Side-chain replacements in a minibinder against Rv0504c

A histidine in a strand of UPF0336 protein Rv0504c, from Mycobacterium tuberculosis, marks the spot where distant parts of a 92-residue minibinder meet on their target. The binder pairs its own strand with that one and lays its first two helices across the neighbouring surface.

Target sequence: TVPEEAQTLIGKHYRAPDHFLVGREKIREFAVAVKDDHPTHYSEPDAAAAGYPALVAPLTFLAIAGRRVQLEIFTKFNIPINIARVFHRDQKFRFHRPILANDKLYFDTYLDSVIESHGTVLAEIRSEVTDAEGKPVVTSVVTMLGEAAHHEADADATVAAIASI

Starting binder sequence: GGRRPFDLLEHAPELVELADALPKAPARALKDALLDIFNPFRQAGHNPAPDSEVTINWAAASRELDRKLRKIHRRFPDEPRLRDFYERVLAR

Predicted structure:
């Protein structure tokens, strides 16, 4: 079922006020850490030969990068889930184009669904990620599972602790 | 109730940092574990075309990585940074 408190949150939109700047060295560090050796992550000439004006980020790059910007939604929406005990179930990325070094990425995030059953909350959170010109780059939908929770007096501290990782 | 399940996305930035900071052998083991999870196209060795859709089952990936991290901990029991990670994240 949809909890009554969450019904007013469904469809709500949060635009993060800051952006994430995609650094070429950040791309390389991630690619090395996950042993993704495709030349377009490392070599501007190889990226250019593939038709891209800059290094290309691996497709899973955004799962880790920009977490500070991506996590602000939890504070903003007071989602009725215990943030310290959320669990990522799955994620779908639709790339309208690859993420490139020097992209400034802006995040518009929506709470598409929230369902509670037997003390467990399932939330679907969609991010529409755009570049500095407002053009679509990525649509991401993450499904989170967690225990239902009341909003605690220390919710901001919990979110800050999660963001610091 | 029960033990808290491991959520790899909660700990992924620390794991990436560890892969860079560890000595060669444990770093390689950790990078091999991360490869299977974060590089779904590793067999093809290329970026897929634009407009591609990627779906990742993070719950399954977390269970797989949990199992691999425990194995890595047993292989390198004297590595301080791995032991610290195990005690804070996996043993709880």

All structures and binding outcomes here are computed predictions, with no affinity measurements behind them. Each design is made from, and compared with, the reference: the best binder so far, initially the starting sequence.

What does N47L, in the loop after the binder's second helix, do?

Result: Predicted affinity holds about steady, and the reference stays. Asn47 only grazes target Thr40, His41 and Val56, whereas leucine rests against target Tyr52. Binder Pro13 and Lys31 lose contacts, which may offset that gain.

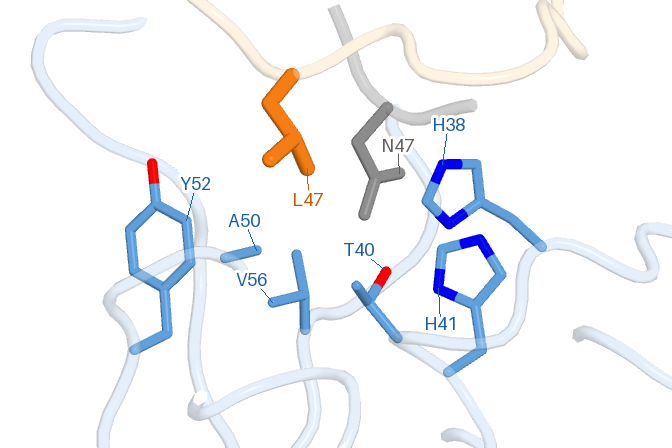
N47L near target His38, Thr40, His41, Tyr52 and Val56, with the old side chain gray, the new one orange and target residues blue. Only one of the repeated predictions is pictured each time, with dashes for its possible hydrogen bonds; a bond that most other predictions lack is treated as absent in the text.

How does N39E, in the binder's second helix, fare?

Result: Predicted affinity falls. Asn39 lies against target Asp36, while glutamate only brushes target Val34 and Lys35, and the binder shifts position. A negative charge so near Asp36 is probably unwelcome.

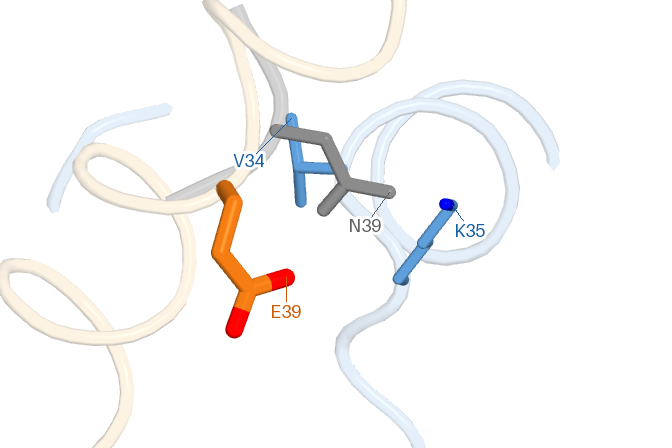
N39E beside target Val34 and Lys35, with the old binder laid onto the new pose.

What follows from L9A+F41L, which shrinks side chains in the binder's first and second helices?

Result: Predicted affinity rises, and this design becomes the reference. Ala9 keeps the backbone hydrogen bond to target Arg67 and the contact with target His88, while Leu41 gives up the contact Phe41 makes with target Leu59. Binder Val16 now meets target Ile64, binder Ile56 meets target Thr60, and binder Asn39 bonds to the backbone of target Lys35. Less bulk may let the helices settle, though neither replacement can be credited alone.

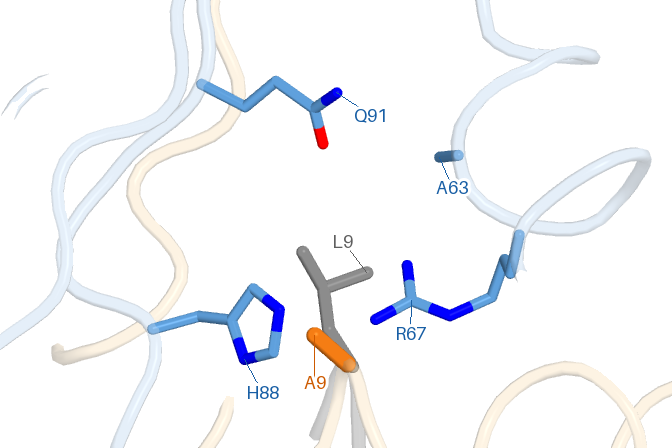
L9A among target Ala63, Arg67, His88 and Gln91.

What is the effect of W58H, in the binder's third helix?

Result: Predicted affinity falls sharply. Histidine keeps the hydrogen bonds to target Arg89 and Gln91 and still lies along their strand, but unlike tryptophan it does not reach Ala63 in a target helix. The large indole ring probably fills space between strand and helix that a smaller, more polar ring leaves open.

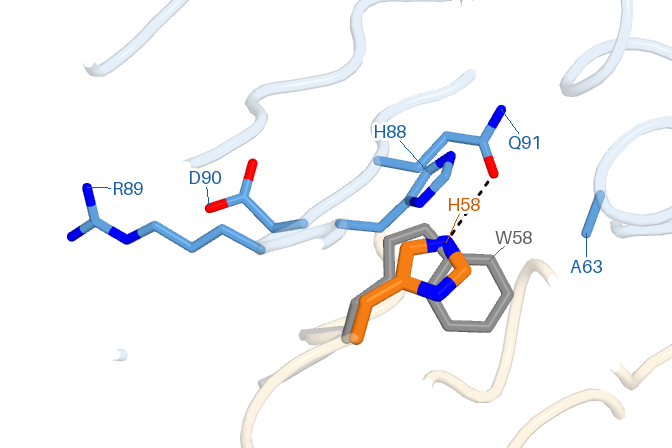
W58H with target Ala63, His88, Arg89, Asp90 and Gln91.

How does N39H, in the binder's second helix, compare with the reference?

Result: There is a fall in predicted affinity. Asn39 hydrogen-bonds to the backbone of target Lys35 and touches target Asp36; histidine finds no lasting partner. Since glutamate also does worse, the size and hydrogen-bonding geometry of asparagine seem to matter, beyond any effect of charge.

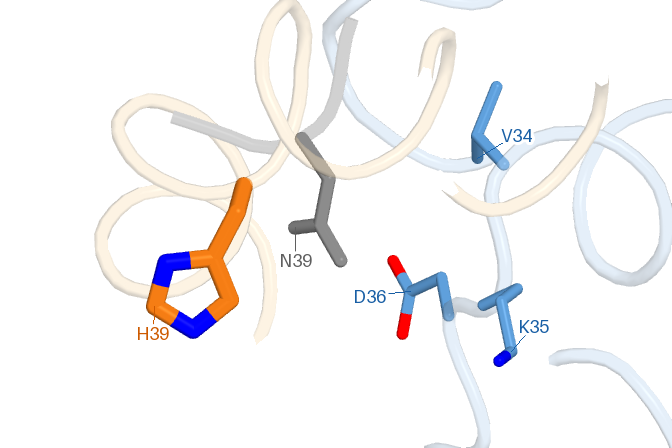
N39H next to target Val34, Lys35 and Asp36.

What happens with K31M, which removes a charge from the binder's second helix?

Result: Predicted affinity falls. Methionine retains lysine's contacts with target Ala33 and Lys35 and adds target Val32, so the local packing does not explain the outcome. The cost may lie elsewhere, as binder Asp7 stops packing against target His88 and binder Leu34 leaves target Val34.

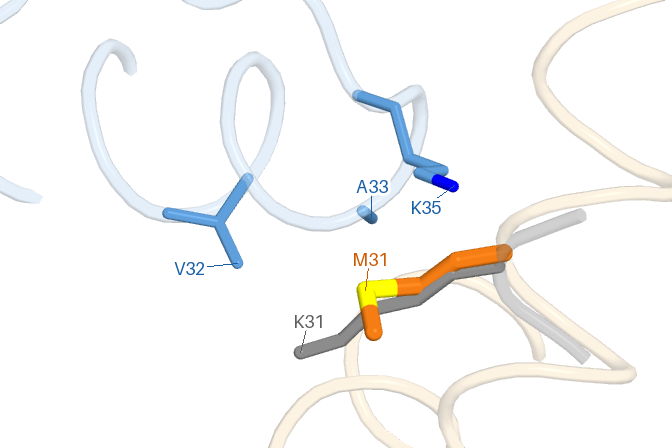
K31M alongside target Val32, Ala33 and Lys35.

Where does R63N, in the binder's third helix, leave the design?

Result: Predicted affinity falls slightly. Arg63 hardly reaches target Ile165, whereas asparagine hydrogen-bonds to that residue's backbone. The new bond brings no net benefit, perhaps because binder Arg4 also comes close to the like charge of target Arg85.

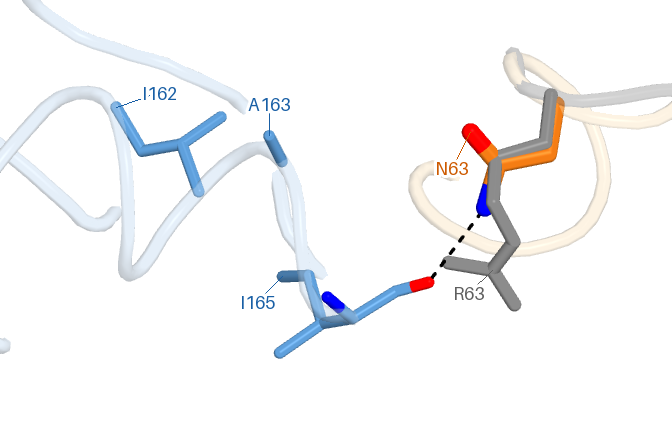
R63N near target Ile162, Ala163 and Ile165.

What does N47D, which adds a charge after the binder's second helix, do?

Result: Predicted affinity is essentially unchanged, and Asn47 stays. In the current reference it touches and hydrogen-bonds to target His38, while aspartate holds no consistent contact. With leucine also neutral, this loop position appears to contribute little.

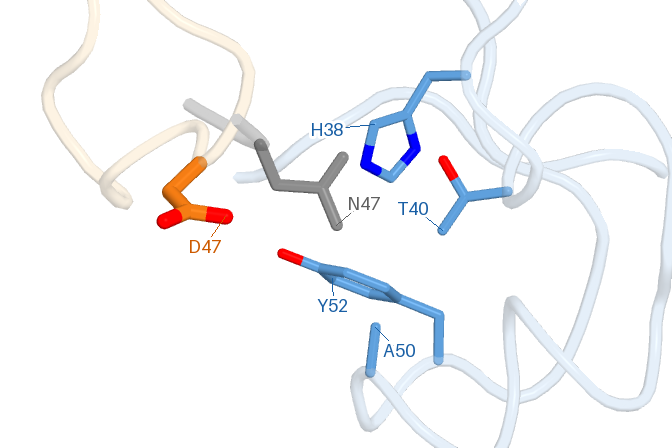
N47D with target His38, Thr40, Ala50 and Tyr52.

How does A9E+A59L, in the binder's first and third helices, fare?

Result: Predicted affinity falls. Glu9 touches target Arg67 and hydrogen-bonds to target His88, but the backbone bond from Ala9 to Arg67 is gone. Leu59 keeps alanine's backbone pairing with target Arg89 and adds contacts with target Phe87, Ile162 and Ile165. The extra bulk may disturb the seating of the first helix, although the replacements cannot be judged separately.

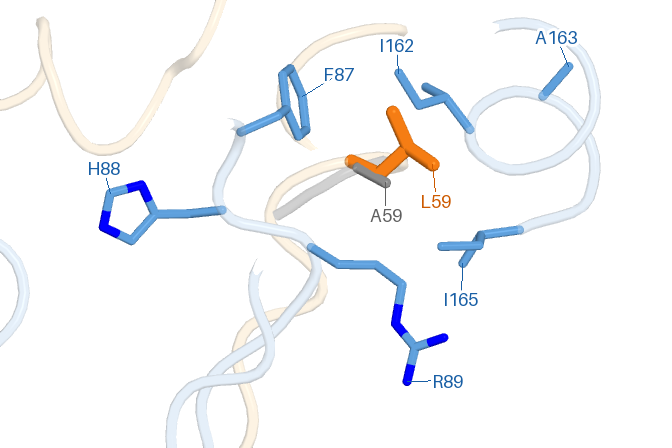
A59L among target Phe87, His88, Arg89, Ile162 and Ile165.

What comes of R28D+S52Q, in the binder's second helix and its strand?

Result: A slight fall in predicted affinity follows. Asp28 removes the like-charge approach of Arg28 to target Lys35, yet scarcely touches that lysine. Gln52 pairs with the backbone of target Phe95 just as serine does. Lost packing elsewhere, including binder Val16 against target Ile64, may outweigh the electrostatic relief.

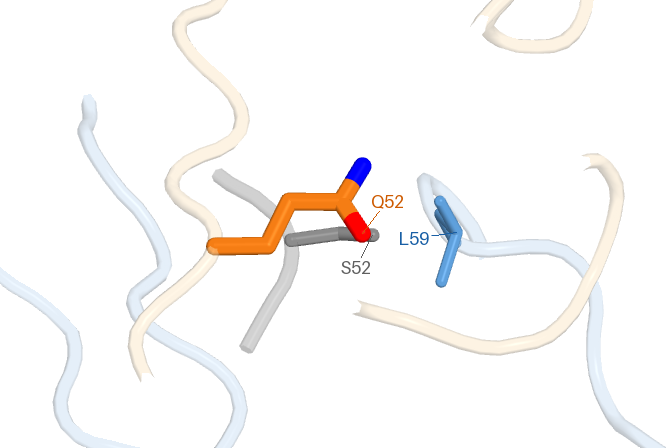
S52Q beside target Leu59.

What about P5R+S52Q, which combines that strand replacement with one in the binder's opening loop?

Result: Predicted affinity barely moves, and neither replacement is kept. Arg5 lies against target Phe87 as proline does, and Gln52 again preserves the backbone bond to target Phe95. This hints that R28D causes the previous small loss, without isolating it.

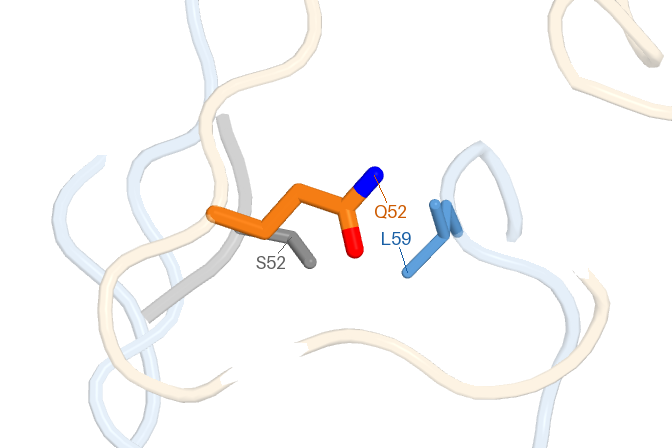
S52Q with target Leu59 nearby.

How does D51M, at the start of the binder's strand, compare?

Result: Predicted affinity stays about level, so Asp51 remains. Aspartate only skims target Phe95, while methionine settles against target Leu59. Binder Pro48 loses its own contact with Leu59, so one nonpolar contact may simply substitute for another.

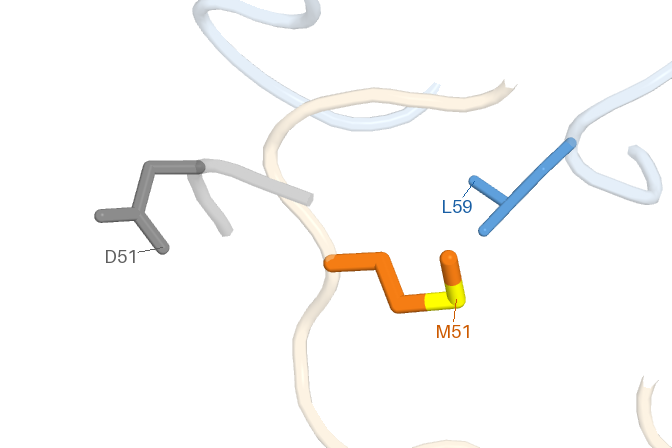
D51M near target Leu59, with the old binder laid onto the new pose.

What is the effect of R42N, in the binder's second helix?

Result: Predicted affinity rises slightly, making this the new reference. Arg42 has no stable partner. Asparagine nestles against target Pro58 and Thr60, hydrogen-bonding to the backbone of target Leu59 and Thr60 and to the Thr60 side chain. A short amide that both donates and accepts hydrogen bonds seems to suit this target loop better than a long, charged chain.

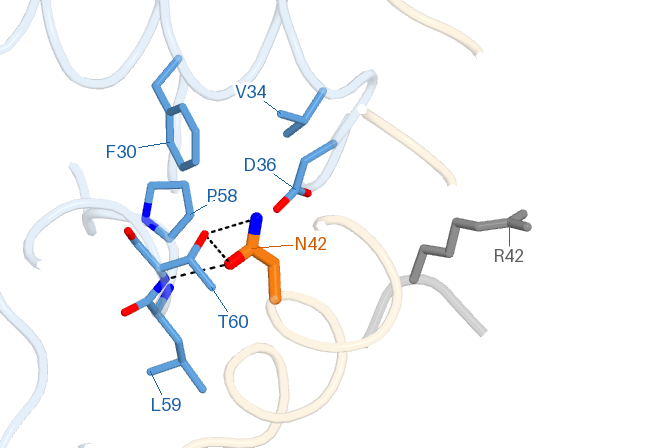
R42N among target Val34, Asp36, Pro58, Leu59 and Thr60, with the old binder laid onto the new pose.

What happens with H46Y, at the end of the binder's second helix?

Result: Predicted affinity falls. Tyrosine keeps histidine's hydrogen bonds to target Asp36 and His41 and its contact with target His38, and also leans on His41, so nothing local accounts for the loss. The larger ring may displace the helix: binder Phe38 leaves target Phe30, and binder Asn39 loses its bond to target Lys35.

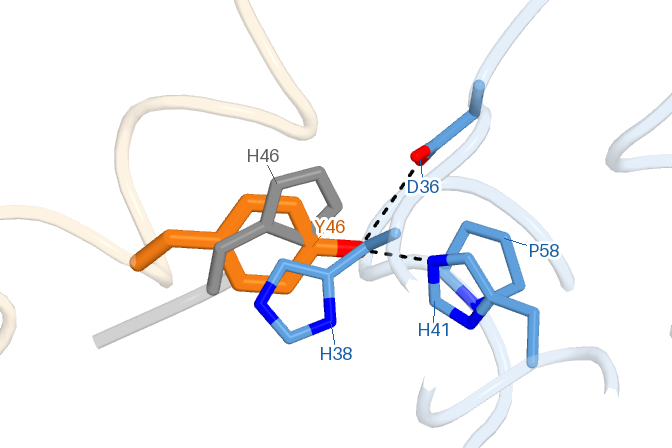
H46Y with target Asp36, His38, His41 and Pro58.

Where does A12L, in the binder's first helix, leave the design?

Result: Predicted affinity rises, and Leu12 joins the reference. Ala12 makes only glancing contact with target Ile64, whereas leucine packs against it, plausibly burying more of this nonpolar patch on a target helix. Binder Asn42 also gains a hydrogen bond to the backbone of target Val34 and a contact with target Asp36.

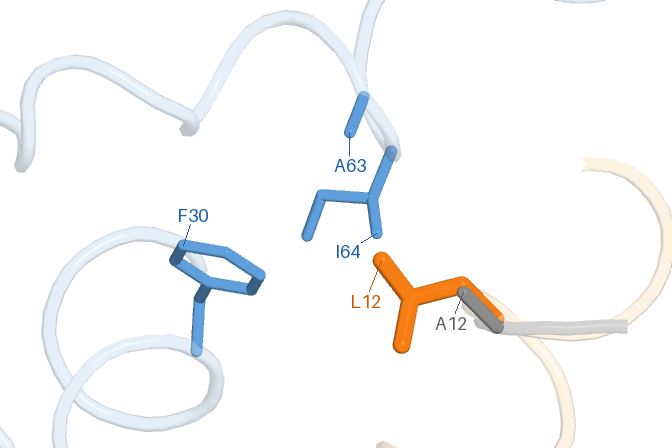
A12L beside target Phe30, Ala63 and Ile64.

How does V16F+V54T, in the binder's first helix and its strand, fare?

Result: The design's predicted affinity falls. Val16 touches target Glu29, Phe30 and Ala33; phenylalanine trades Glu29 for target Val34 and Ile64. Thr54 keeps the backbone pairing with target Phe93 but loses valine's packing against target Leu59 and Phe93. A hydroxyl in that nonpolar spot could be responsible, as could crowding by the new ring.

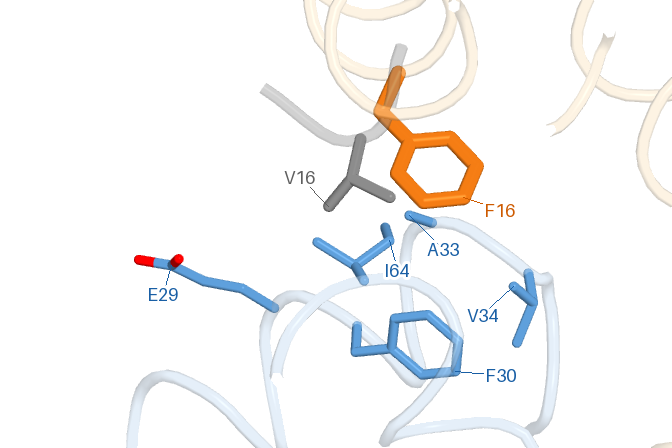
V16F among target Glu29, Phe30, Ala33, Val34 and Ile64.

What does L35G, which strips a side chain from the binder's second helix, do?

Result: Predicted affinity is much the same, and the reference keeps Leu35. Leucine rests on target Lys35, while glycine merely grazes target Val34. Although it sits at the interface, this leucine appears to add little.

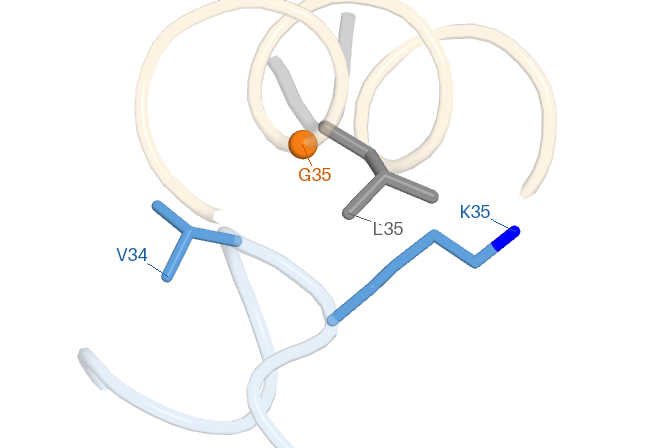
L35G next to target Val34 and Lys35.

What follows from L35G+H46R, both in the binder's second helix?

Result: Predicted affinity shows no clear change, and the reference stands. Gly35 again gives up the contact with target Lys35. Arg46 turns histidine's hydrogen bond to target Asp36 into a salt bridge and still touches target His38. As L35G alone is neutral, H46R seems neutral too; flexible arginine may fit where rigid tyrosine does not.

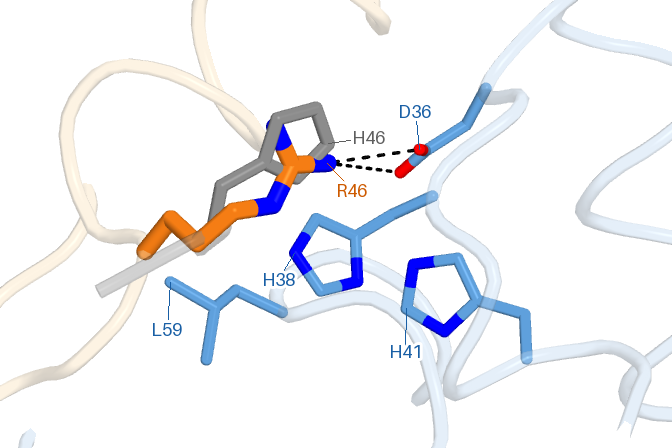
H46R with target Asp36, His38, His41 and Leu59.

How does A19I+S52W, in the binder's first helix and its strand, compare?

Result: Predicted affinity falls. Ile19 touches target Ala33 as alanine does. Trp52 keeps serine's backbone bond to target Phe95 and reaches target Leu59, but binder Val54 loses its packing against target Leu59 and Phe93. That same loss accompanies V16F+V54T, suggesting that this packing matters, though neither design isolates it.

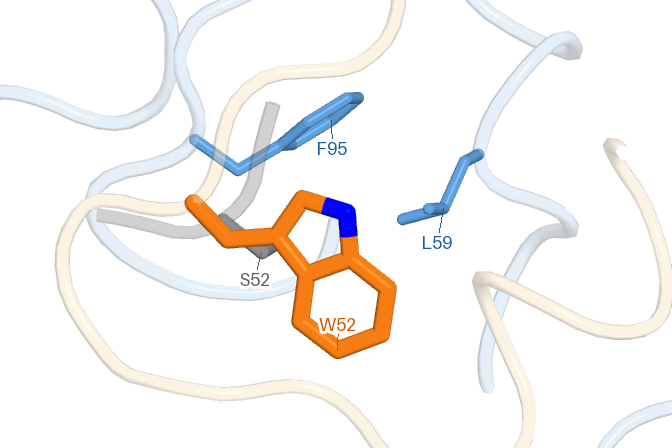
S52W beside target Leu59 and Phe95.

The best design overall carries L9A+A12L+F41L+R42N. Its predicted affinity is far above that of the starting binder, and its interface is modelled with confidence.

Final binder sequence: GGRRPFDLAEHLPELVELADALPKAPARALKDALLDIFNPLNQAGHNPAPDSEVTINWAAASRELDRKLRKIHRRFPDEPRLRDFYERVLAR

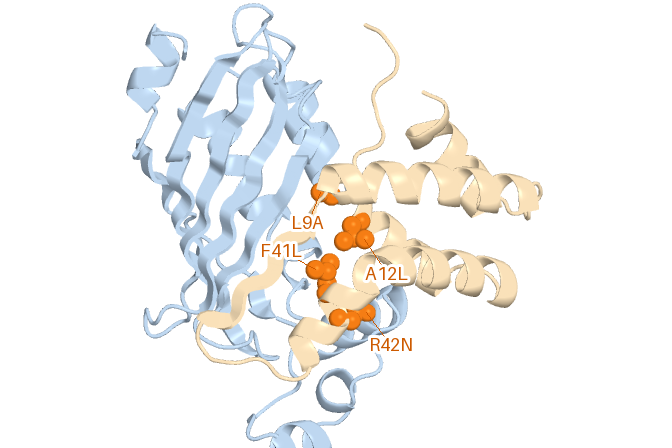
The final complex, with the target pale blue, the binder pale orange and side chains that differ from the start as orange spheres.

The predictions favor a binder that pairs its backbone, from Asp51 to Ala59, with the target strand from Arg89 to Phe95. Along that stretch they favor a large aromatic at binder position 58, reaching target Ala63, and probably a nonpolar side chain at 54, against target Leu59 and Phe93. In the binder's helices they favor leucine over alanine at 12, against target Ile64, and the smaller pair of Ala9 and Leu41. Facing the target's loops, they prefer asparagine at binder positions 39 and 42, lysine over methionine at 31, and histidine or arginine at 46. Binder Asp7, Asp32 and Phe38 also contact the target, but their importance is untested.

The predictions disfavor histidine at binder position 58 above all, and also glutamate or histidine at 39, tyrosine at 46 and, mildly, asparagine at 63. The bulkier combinations at 9 and 59, 16 and 54, and 19 and 52 lower predicted affinity despite making new contacts. Binder positions 35, 47 and 51 tolerate the replacements tried, but gain nothing from them.